# Designing a minibinder for a grass EF-hand protein

The target, an EF-hand domain-containing protein from Poaceae: MASEFSRVFSAFDRDDDGKISAAELRLCMKAALGEDVSAEDADELVASADTDGDGLLSQEEFLKLVQLEAAAEEERCRGLKEAFGMYEMKGEGCITPLSLKRMLSKLGSHQEIDECKAMICRFDLDGDGVLSFEEFKVMMDA

The starting binder, 67 residues long: PSRYEKALKKAEKLPNEADRYALKYLIYALYKFIENFSEFFSEEEIEEMEENYEEYIEELLEKLLNN

Predicted starting complex, target first:
Amino acid sequence: MASEFSRVFSAFDRDDDGKISAAELRLCMKAALGEDVSAEDADELVASADTDGDGLLSQEEFLKLVQLEAAAEEERCRGLKEAFGMYEMKGEGCITPLSLKRMLSKLGSHQEIDECKAMICRFDLDGDGVLSFEEFKVMMDA
Amino acid sequence: PSRYEKALKKAEKLPNEADRYALKYLIYALYKFIENFSEFFSEEEIEEMEENYEEYIEELLEKLLNN
């Protein structure tokens, strides 16, 4: 994980001086973590980490920042995994039309199986008729 | 969302940080689900779903607080 982040930094450090701008940080965050960071947030991240006040971020500062962001993302994924477990059937690893129907029925909504299929279809990226945890995460970010 | 503010406040008292995140995302997951699929549900169904889910969350929270 740390070596992958080092490679990402090097890919965007165009003059190979060991420093990146806030604009380059946005690209690094997208590449490393899949995060869309606003220009304003990137400026703040660089400003908070910039020890010499030059508006640039060293490789060491970048690695510390992405490791903190990755840890926060791991906590989010763990929380989402617990929520996902409510919708799946006994460790199947996916949400099926049947498991969704049963969950909704417990909540008081009596949807037909075809309606549950339609819900799943909206976020079913690979078209296999169920929602994986990755697809569930996409739904939570929509 | 304001319906679950009391549950979120109680969750901050949980000693286990992972349990706090799990509860937060359980609450968020239902609201996001309803938001994405609101056309499938009447307002009455949404009210009932939220009420039943709130009871589930409170039961889970009590279980976690007593452990």

The site is mostly helical. It combines nonpolar target residues, including Met86, Leu104, Leu107, Met119, Phe123, Met139 and Met140, with polar ones such as Glu75, Tyr87, Ser109 and Arg122. The binder meets it with helices 2 and 3 and the loop between them.

All structures and binding effects here, however plausible, are computed rather than measured. Each design mutates the parent sequence, meaning the best one so far, and is compared with it.

## Design 1: Y21H+A29M+N36Q+F40K

This variant should bind far less tightly than the parent sequence, by prediction, and is dropped. In the parent, binder Tyr21 rests on target Glu75, Ala29 on Met140 and Phe40 on Glu115, Ala118 and Met119, while Asn36 hydrogen-bonds to Arg122 and Met139. The mutant cannot be placed reliably on the target, so its contacts are unknown and no single mutation can be blamed.

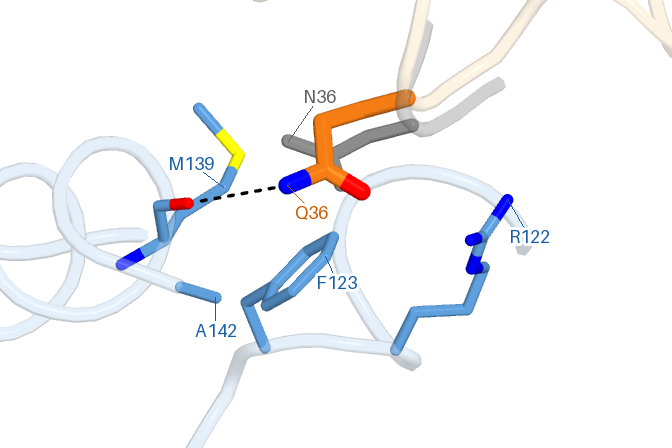
N36Q near target Arg122, Phe123 and Met139, with the old side chain gray, the new one orange and target residues blue. Each close-up shows one of several predicted models, with close polar atoms joined by dashes; a bond that most other predictions lack is treated as absent in the text.

## Design 2: Y25W+L26A+F33Y+F41Y

Against the parent sequence, this variant's predicted binding is much worse, and it is discarded. Binder Tyr25 originally lies against target Arg76 and Gly79, and Leu26 against Glu82 and Ala83. Phe33 and Phe41 both reach target Leu104. Adding hydroxyls to these two rings may be costly in greasy surroundings, but four mutations and an uncertain binding mode leave that unproven.

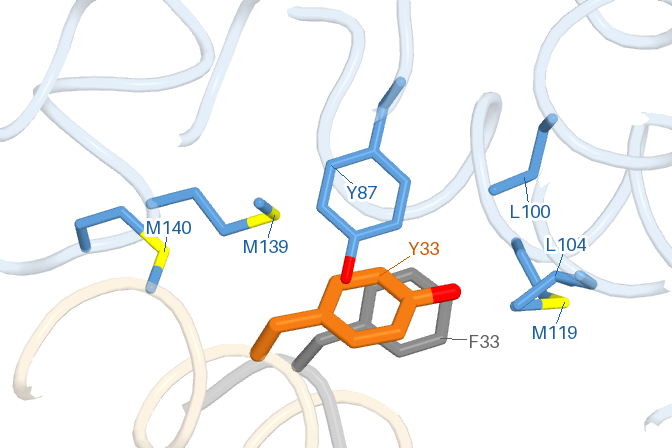
F33Y with target Tyr87, Leu100, Leu104 and Met139.

## Design 3: F37Q

With F37Q in place, the binder is predicted to hold the target more loosely, so Phe37 stays. This helix 2 ring sits among target Met119, Arg122, Phe123 and Met139. The mutant yields no dependable model of the complex, but a flexible, polar glutamine is probably a poor substitute for a broad hydrophobic ring.

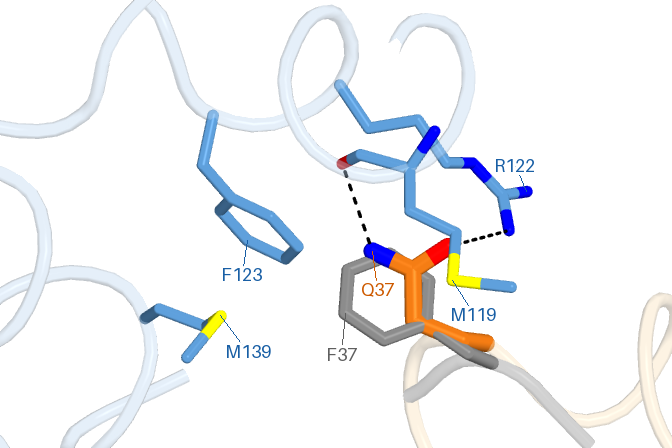
F37Q with target Met119, Arg122, Phe123 and Met139.

## Design 4: Y28R+L30I+F33Q+F41Y

This combination is expected to bind less tightly than the parent sequence and is set aside. Binder Arg28 touches target Met140 but lacks Tyr28's hydrogen bond to its backbone. Gln33 keeps only Leu104 of Phe33's four target partners, and Tyr41 loses Leu104 and Gln111. Ile30 gains contact with target Leu107, while binder Tyr53 loses its packing. The interface thins overall, though the cost cannot be divided among the mutations.

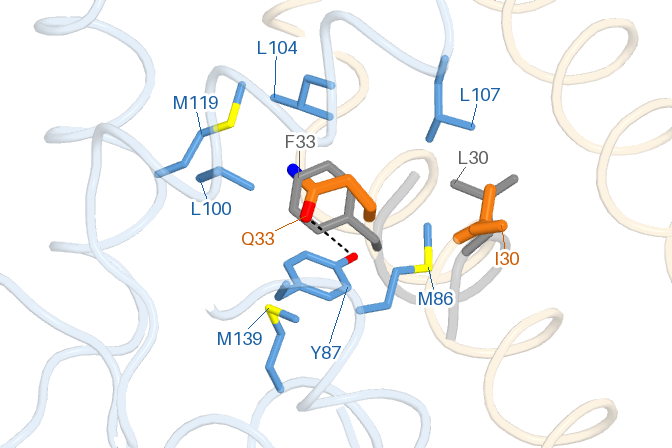
F33Q and L30I with target residues including Tyr87, Leu104 and Leu107.

## Design 5: F33A

The computed comparison judges F33A a worse binder, and the parent sequence is kept. Binder Phe33, in helix 2, fills the space among target Tyr87, Leu100, Leu104 and Met139. Alanine only grazes Tyr87 and Met140, and binder Phe37, Phe40 and Tyr53 each lose a contact. The ring appears both to fill a pocket and to help seat its neighbors.

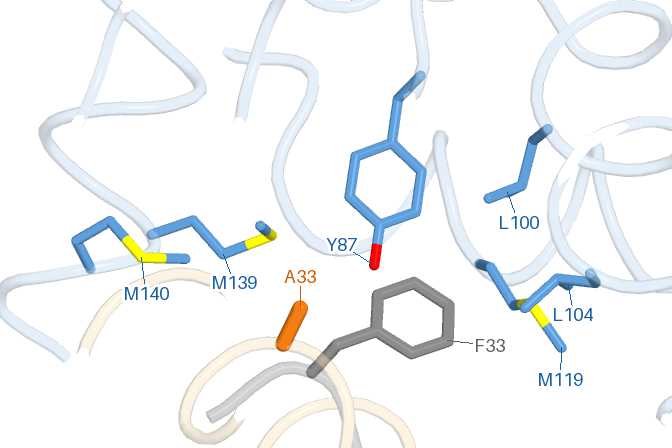
F33A with target Tyr87, Leu100, Leu104 and Met139.

## Design 6: Y53F

Once Tyr53 becomes phenylalanine, the binder is predicted to bind much as before, so the parent sequence stands. Tyr53, in helix 3, lies against target Met86 and Leu107, whereas Phe53 keeps only Leu107. The hydroxyl seems to contribute little.

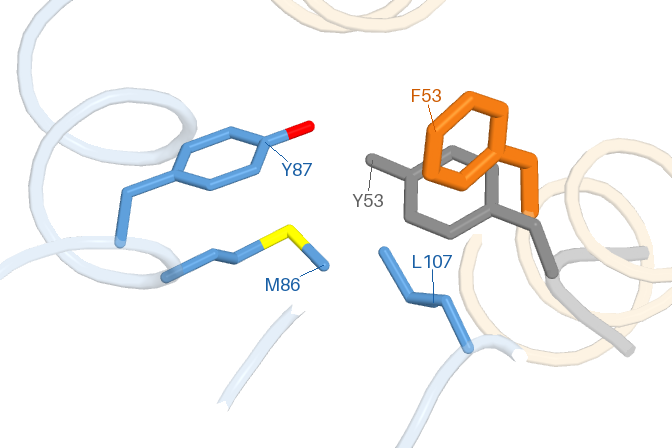
Y53F with target Met86, Tyr87 and Leu107.

## Design 7: F40L

F40L should weaken binding, according to the prediction, and is not kept. Binder Phe40, at the end of helix 2, covers target Glu115, Ala118 and Met119 and makes a backbone hydrogen bond to Gln111. Leucine retains only Met119, and binder Tyr28 also loses its hydrogen bond to target Met140. Leucine is hydrophobic too, but probably too small to span this surface.

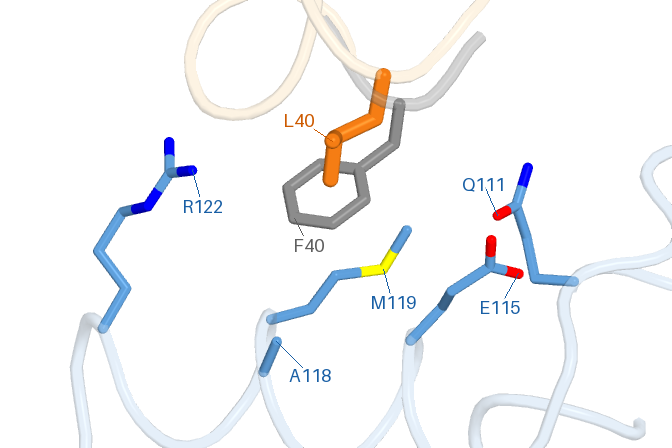
F40L with target Gln111, Glu115, Ala118 and Met119.

## Design 8: L30F

Compared with the parent sequence, L30F has better predicted binding and becomes the new parent. Binder Leu30, in helix 2, hardly reaches target Tyr87 and Leu107, while phenylalanine settles against Leu107. The larger side chain likely fills spare room, outweighing the lost contacts of binder Phe33 with target Met139 and of Phe40 with Glu115.

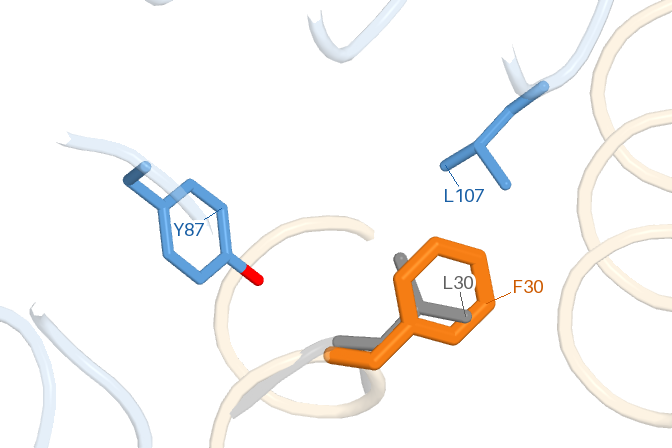
L30F with target Tyr87 and Leu107.

## Design 9: A29S

With A29S, modelled binding is essentially unchanged, and the mutation is not carried forward. Alanine and serine at this helix 2 position both rest against target Met140. The added hydroxyl seems to fit, but finds no hydrogen-bond partner on the target in this model.

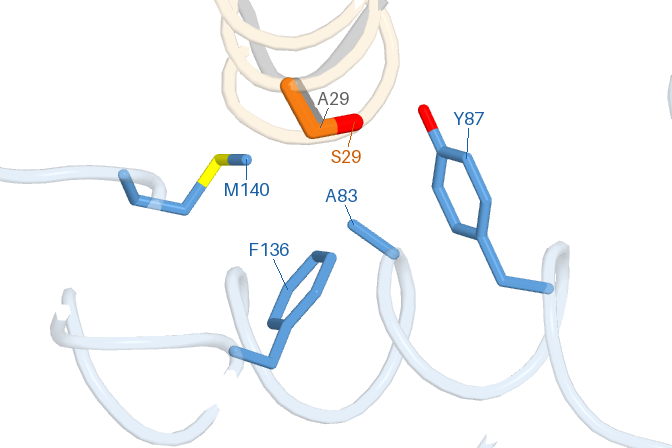
A29S with target Ala83, Tyr87, Phe136 and Met140.

## Design 10: Y53L

Y53L is expected to bind less tightly than the parent sequence, so Tyr53 remains. Leucine gives up target Met86 and only brushes Leu107, although binder Phe40 regains target Glu115. Since phenylalanine is tolerated here, the reach of an aromatic ring probably matters more than the hydroxyl.

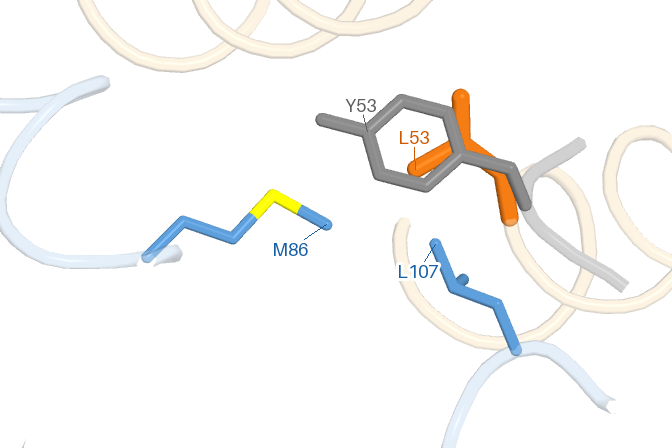
Y53L with target Met86 and Leu107.

## Design 11: M49H

The prediction rates M49H far below the parent sequence for binding, and it is rejected. In helix 3, histidine touches target Leu107 and Ser109 just as Met49 does, though binder Glu45 loses its hydrogen bond to Ser109. The contacts hardly explain so large an effect. A rigid, polar ring may suit this spot less well than a pliable, nonpolar chain.

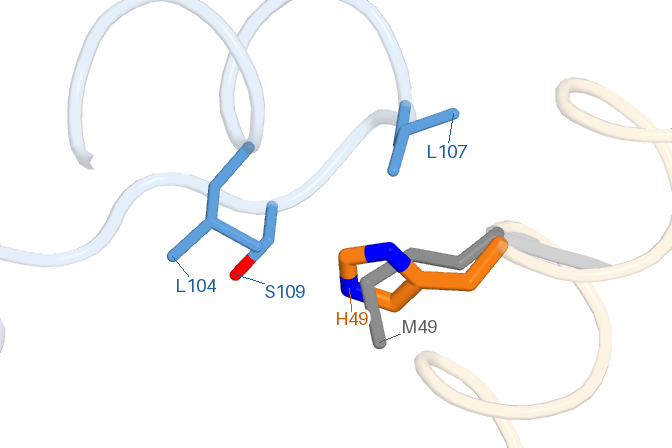
M49H with target Leu104, Leu107 and Ser109.

## Design 12: A18E

Once A18E is introduced, the binder is predicted to bind more tightly, and this becomes the parent sequence. Neither alanine nor glutamate at this helix 2 position makes a lasting target contact, and binder Glu45 loses its hydrogen bond to target Ser109. The contacts do not explain the gain.

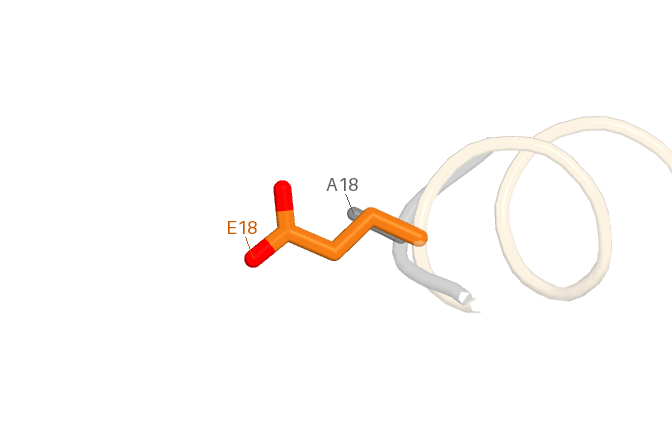
A18E, with no target residue close enough to be drawn.

## Design 13: L26I

L26I should bind more weakly, by prediction, so Leu26 is retained. In the current parent, this helix 2 leucine touches target Ala83, and isoleucine adds Glu82. However, binder Tyr21 loses a hydrogen bond to target Glu75, and Ala22 loses contact with Glu82. Isoleucine branches close to the backbone, which may shift how this end of the helix sits.

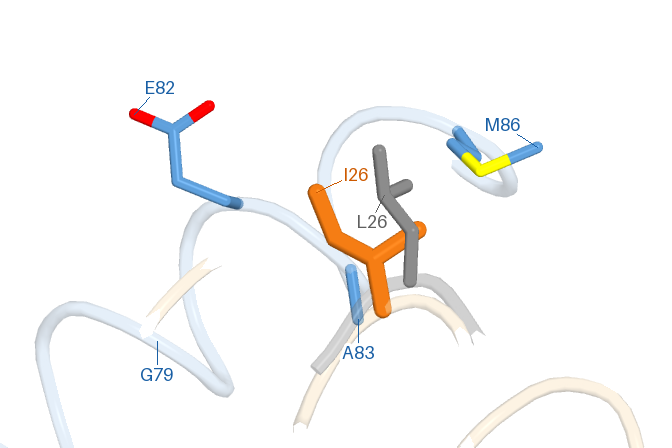
L26I with target Gly79, Glu82, Ala83 and Met86.

## Design 14: S2N+Y28L+F30L+N36H

Set against the parent sequence, this variant's computed binding is worse, and it is dropped. Binder position 2 stays clear of the target. Leu28 loses Tyr28's hydrogen bond and packing with target Met140, and Leu30 undoes the earlier favorable mutation. His36 preserves Asn36's hydrogen bonds and adds packing against target Met139 and Ala142. The losses at 28 and 30 plausibly dominate, but no mutation's share is isolated.

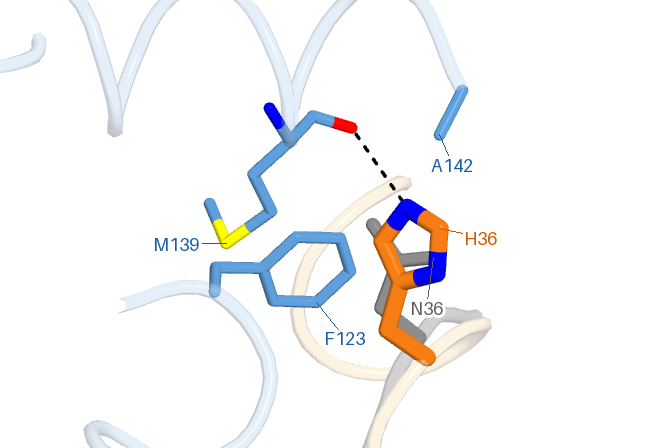
N36H with target Phe123, Met139 and Ala142.

## Design 15: F37D

With F37D, the binder is predicted to bind far more loosely, and the parent sequence stays. Asp37 forms a salt bridge with target Arg122 and still touches Met119, but abandons Phe123 and Met139. Binder Tyr21 and Tyr28 also lose their hydrogen bonds to the target. A salt bridge apparently cannot repay removing the ring and placing a charge in a largely nonpolar pocket.

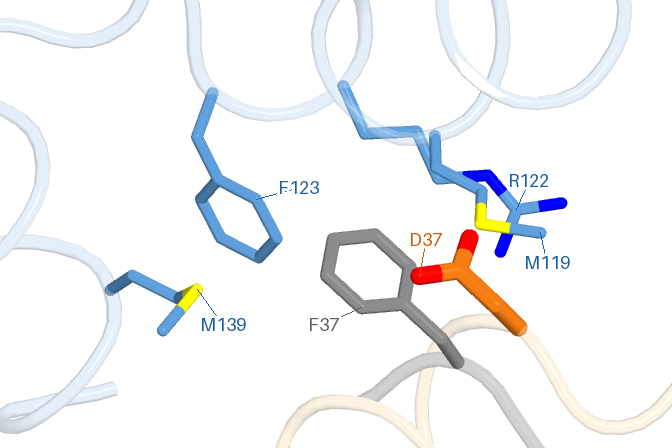
F37D with target Met119, Arg122, Phe123 and Met139.

## Design 16: E39Y

E39Y is expected to bind about as well as the parent sequence, which is kept. Binder Glu39, late in helix 2, forms a salt bridge with target Arg122, while tyrosine makes no persistent contact. The bridge seems dispensable, perhaps because water competes for both charges.

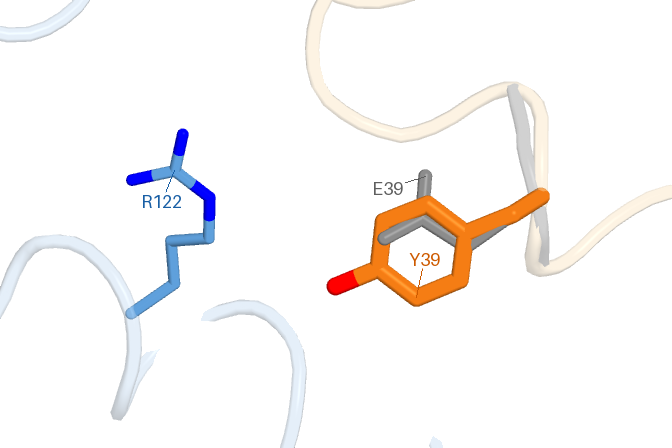
E39Y with target Arg122.

## Design 17: F37L

For F37L, predicted binding is judged far worse than the parent's, so Phe37 stays. Leucine keeps target Met119 and Phe123 but loses Arg122 and Met139, and binder Tyr21 loses its hydrogen bond to target Glu75. With glutamine, aspartate and leucine all falling short, the pocket seems to need phenylalanine's size and flat shape as well as its hydrophobicity.

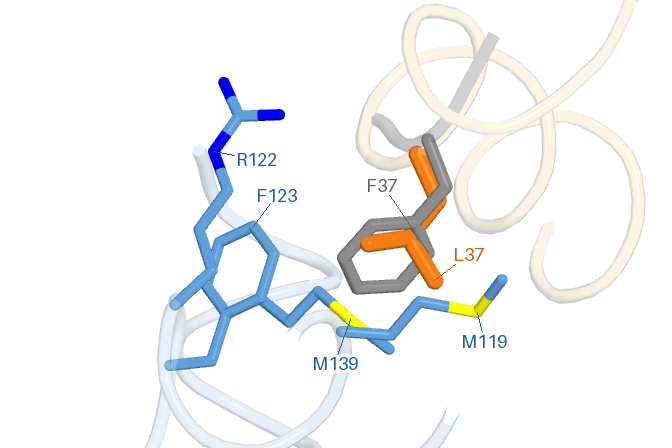
F37L with target Met119, Arg122, Phe123 and Met139.

## Design 18: E17S+A29S+N36H+Y53F

With these four mutations, the binder is predicted to bind more tightly, and the variant becomes the parent sequence. Binder Ser17 removes a negative charge close to target Glu75. Ser29 now hydrogen-bonds to target Tyr87, as does the backbone of Phe30. His36 keeps Asn36's hydrogen bonds while adding contact with target Met139 and Ala142. Phe53 holds target Met86 but releases Leu107.

A29S and Y53F are each neutral alone in earlier parents, and the other two are never tried alone. The gain therefore belongs to the set, and may depend on how its members combine.

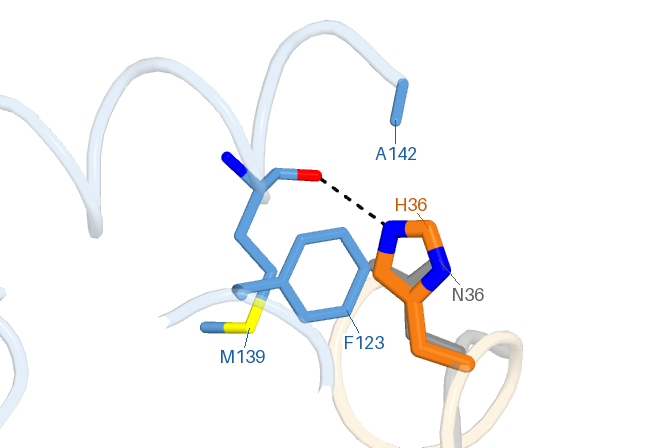
N36H with target Phe123, Met139 and Ala142.

## Design 19: E45L

E45L should leave predicted binding about the same, and is not adopted. In helix 3, leucine replaces Glu45's hydrogen bond to target Ser109 with simple packing. Binder Phe40 loses its hydrogen bond to target Gln111, and Glu48 its contact with Gly108. This edge of the interface appears tolerant of different chemistries.

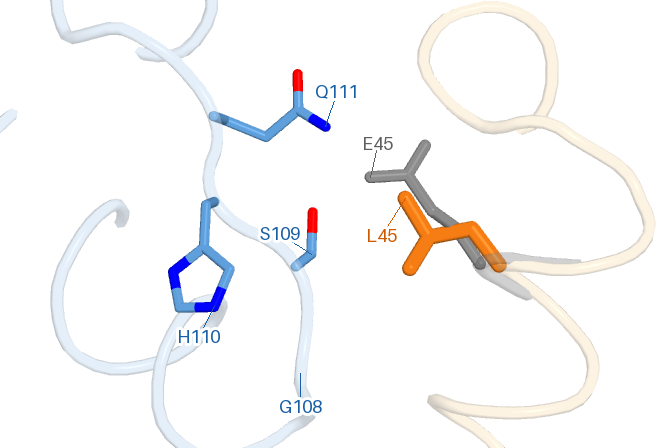
E45L with target Gly108, Ser109, His110 and Gln111.

## The final sequence and what the target wants

The best overall is design 18, which carries E17S+A18E+A29S+L30F+N36H+Y53F. It is predicted to bind far better than the starting binder, with a confidently modelled interface.

Final sequence: PSRYEKALKKAEKLPNSEDRYALKYLIYSFYKFIEHFSEFFSEEEIEEMEENFEEYIEELLEKLLNN

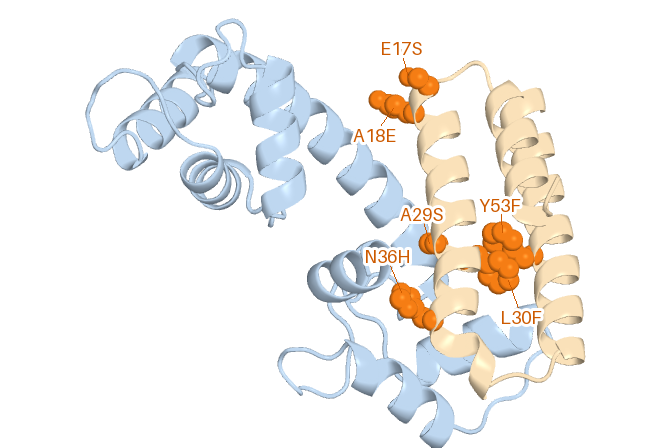
The final complex, with the target pale blue, the binder pale orange and side chains that differ from the start as orange spheres.

The predictions favor a row of phenylalanines along binder helix 2. Phe30 meets target Leu107, Phe33 sits among Tyr87, Leu100 and Leu104, Phe37 among Met119, Arg122, Phe123 and Met139, and Phe40 over Ala118 and Met119. Around this core, they favor binder Leu26 over isoleucine, flexible Met49 over histidine, and an aromatic ring at 53.

The favored design also hydrogen-bonds through binder Tyr21 to target Glu75, Tyr28 to Met140, Ser29 to Tyr87 and His36 to Arg122 and Met139, though the separate worth of these bonds is unresolved. Glu18 is favored for reasons the contacts do not reveal, while binder positions 39 and 45 each tolerate a very different side chain.

Above all, the predictions argue against shrinking the core rings or exchanging them for polar or charged groups, even where that creates a salt bridge.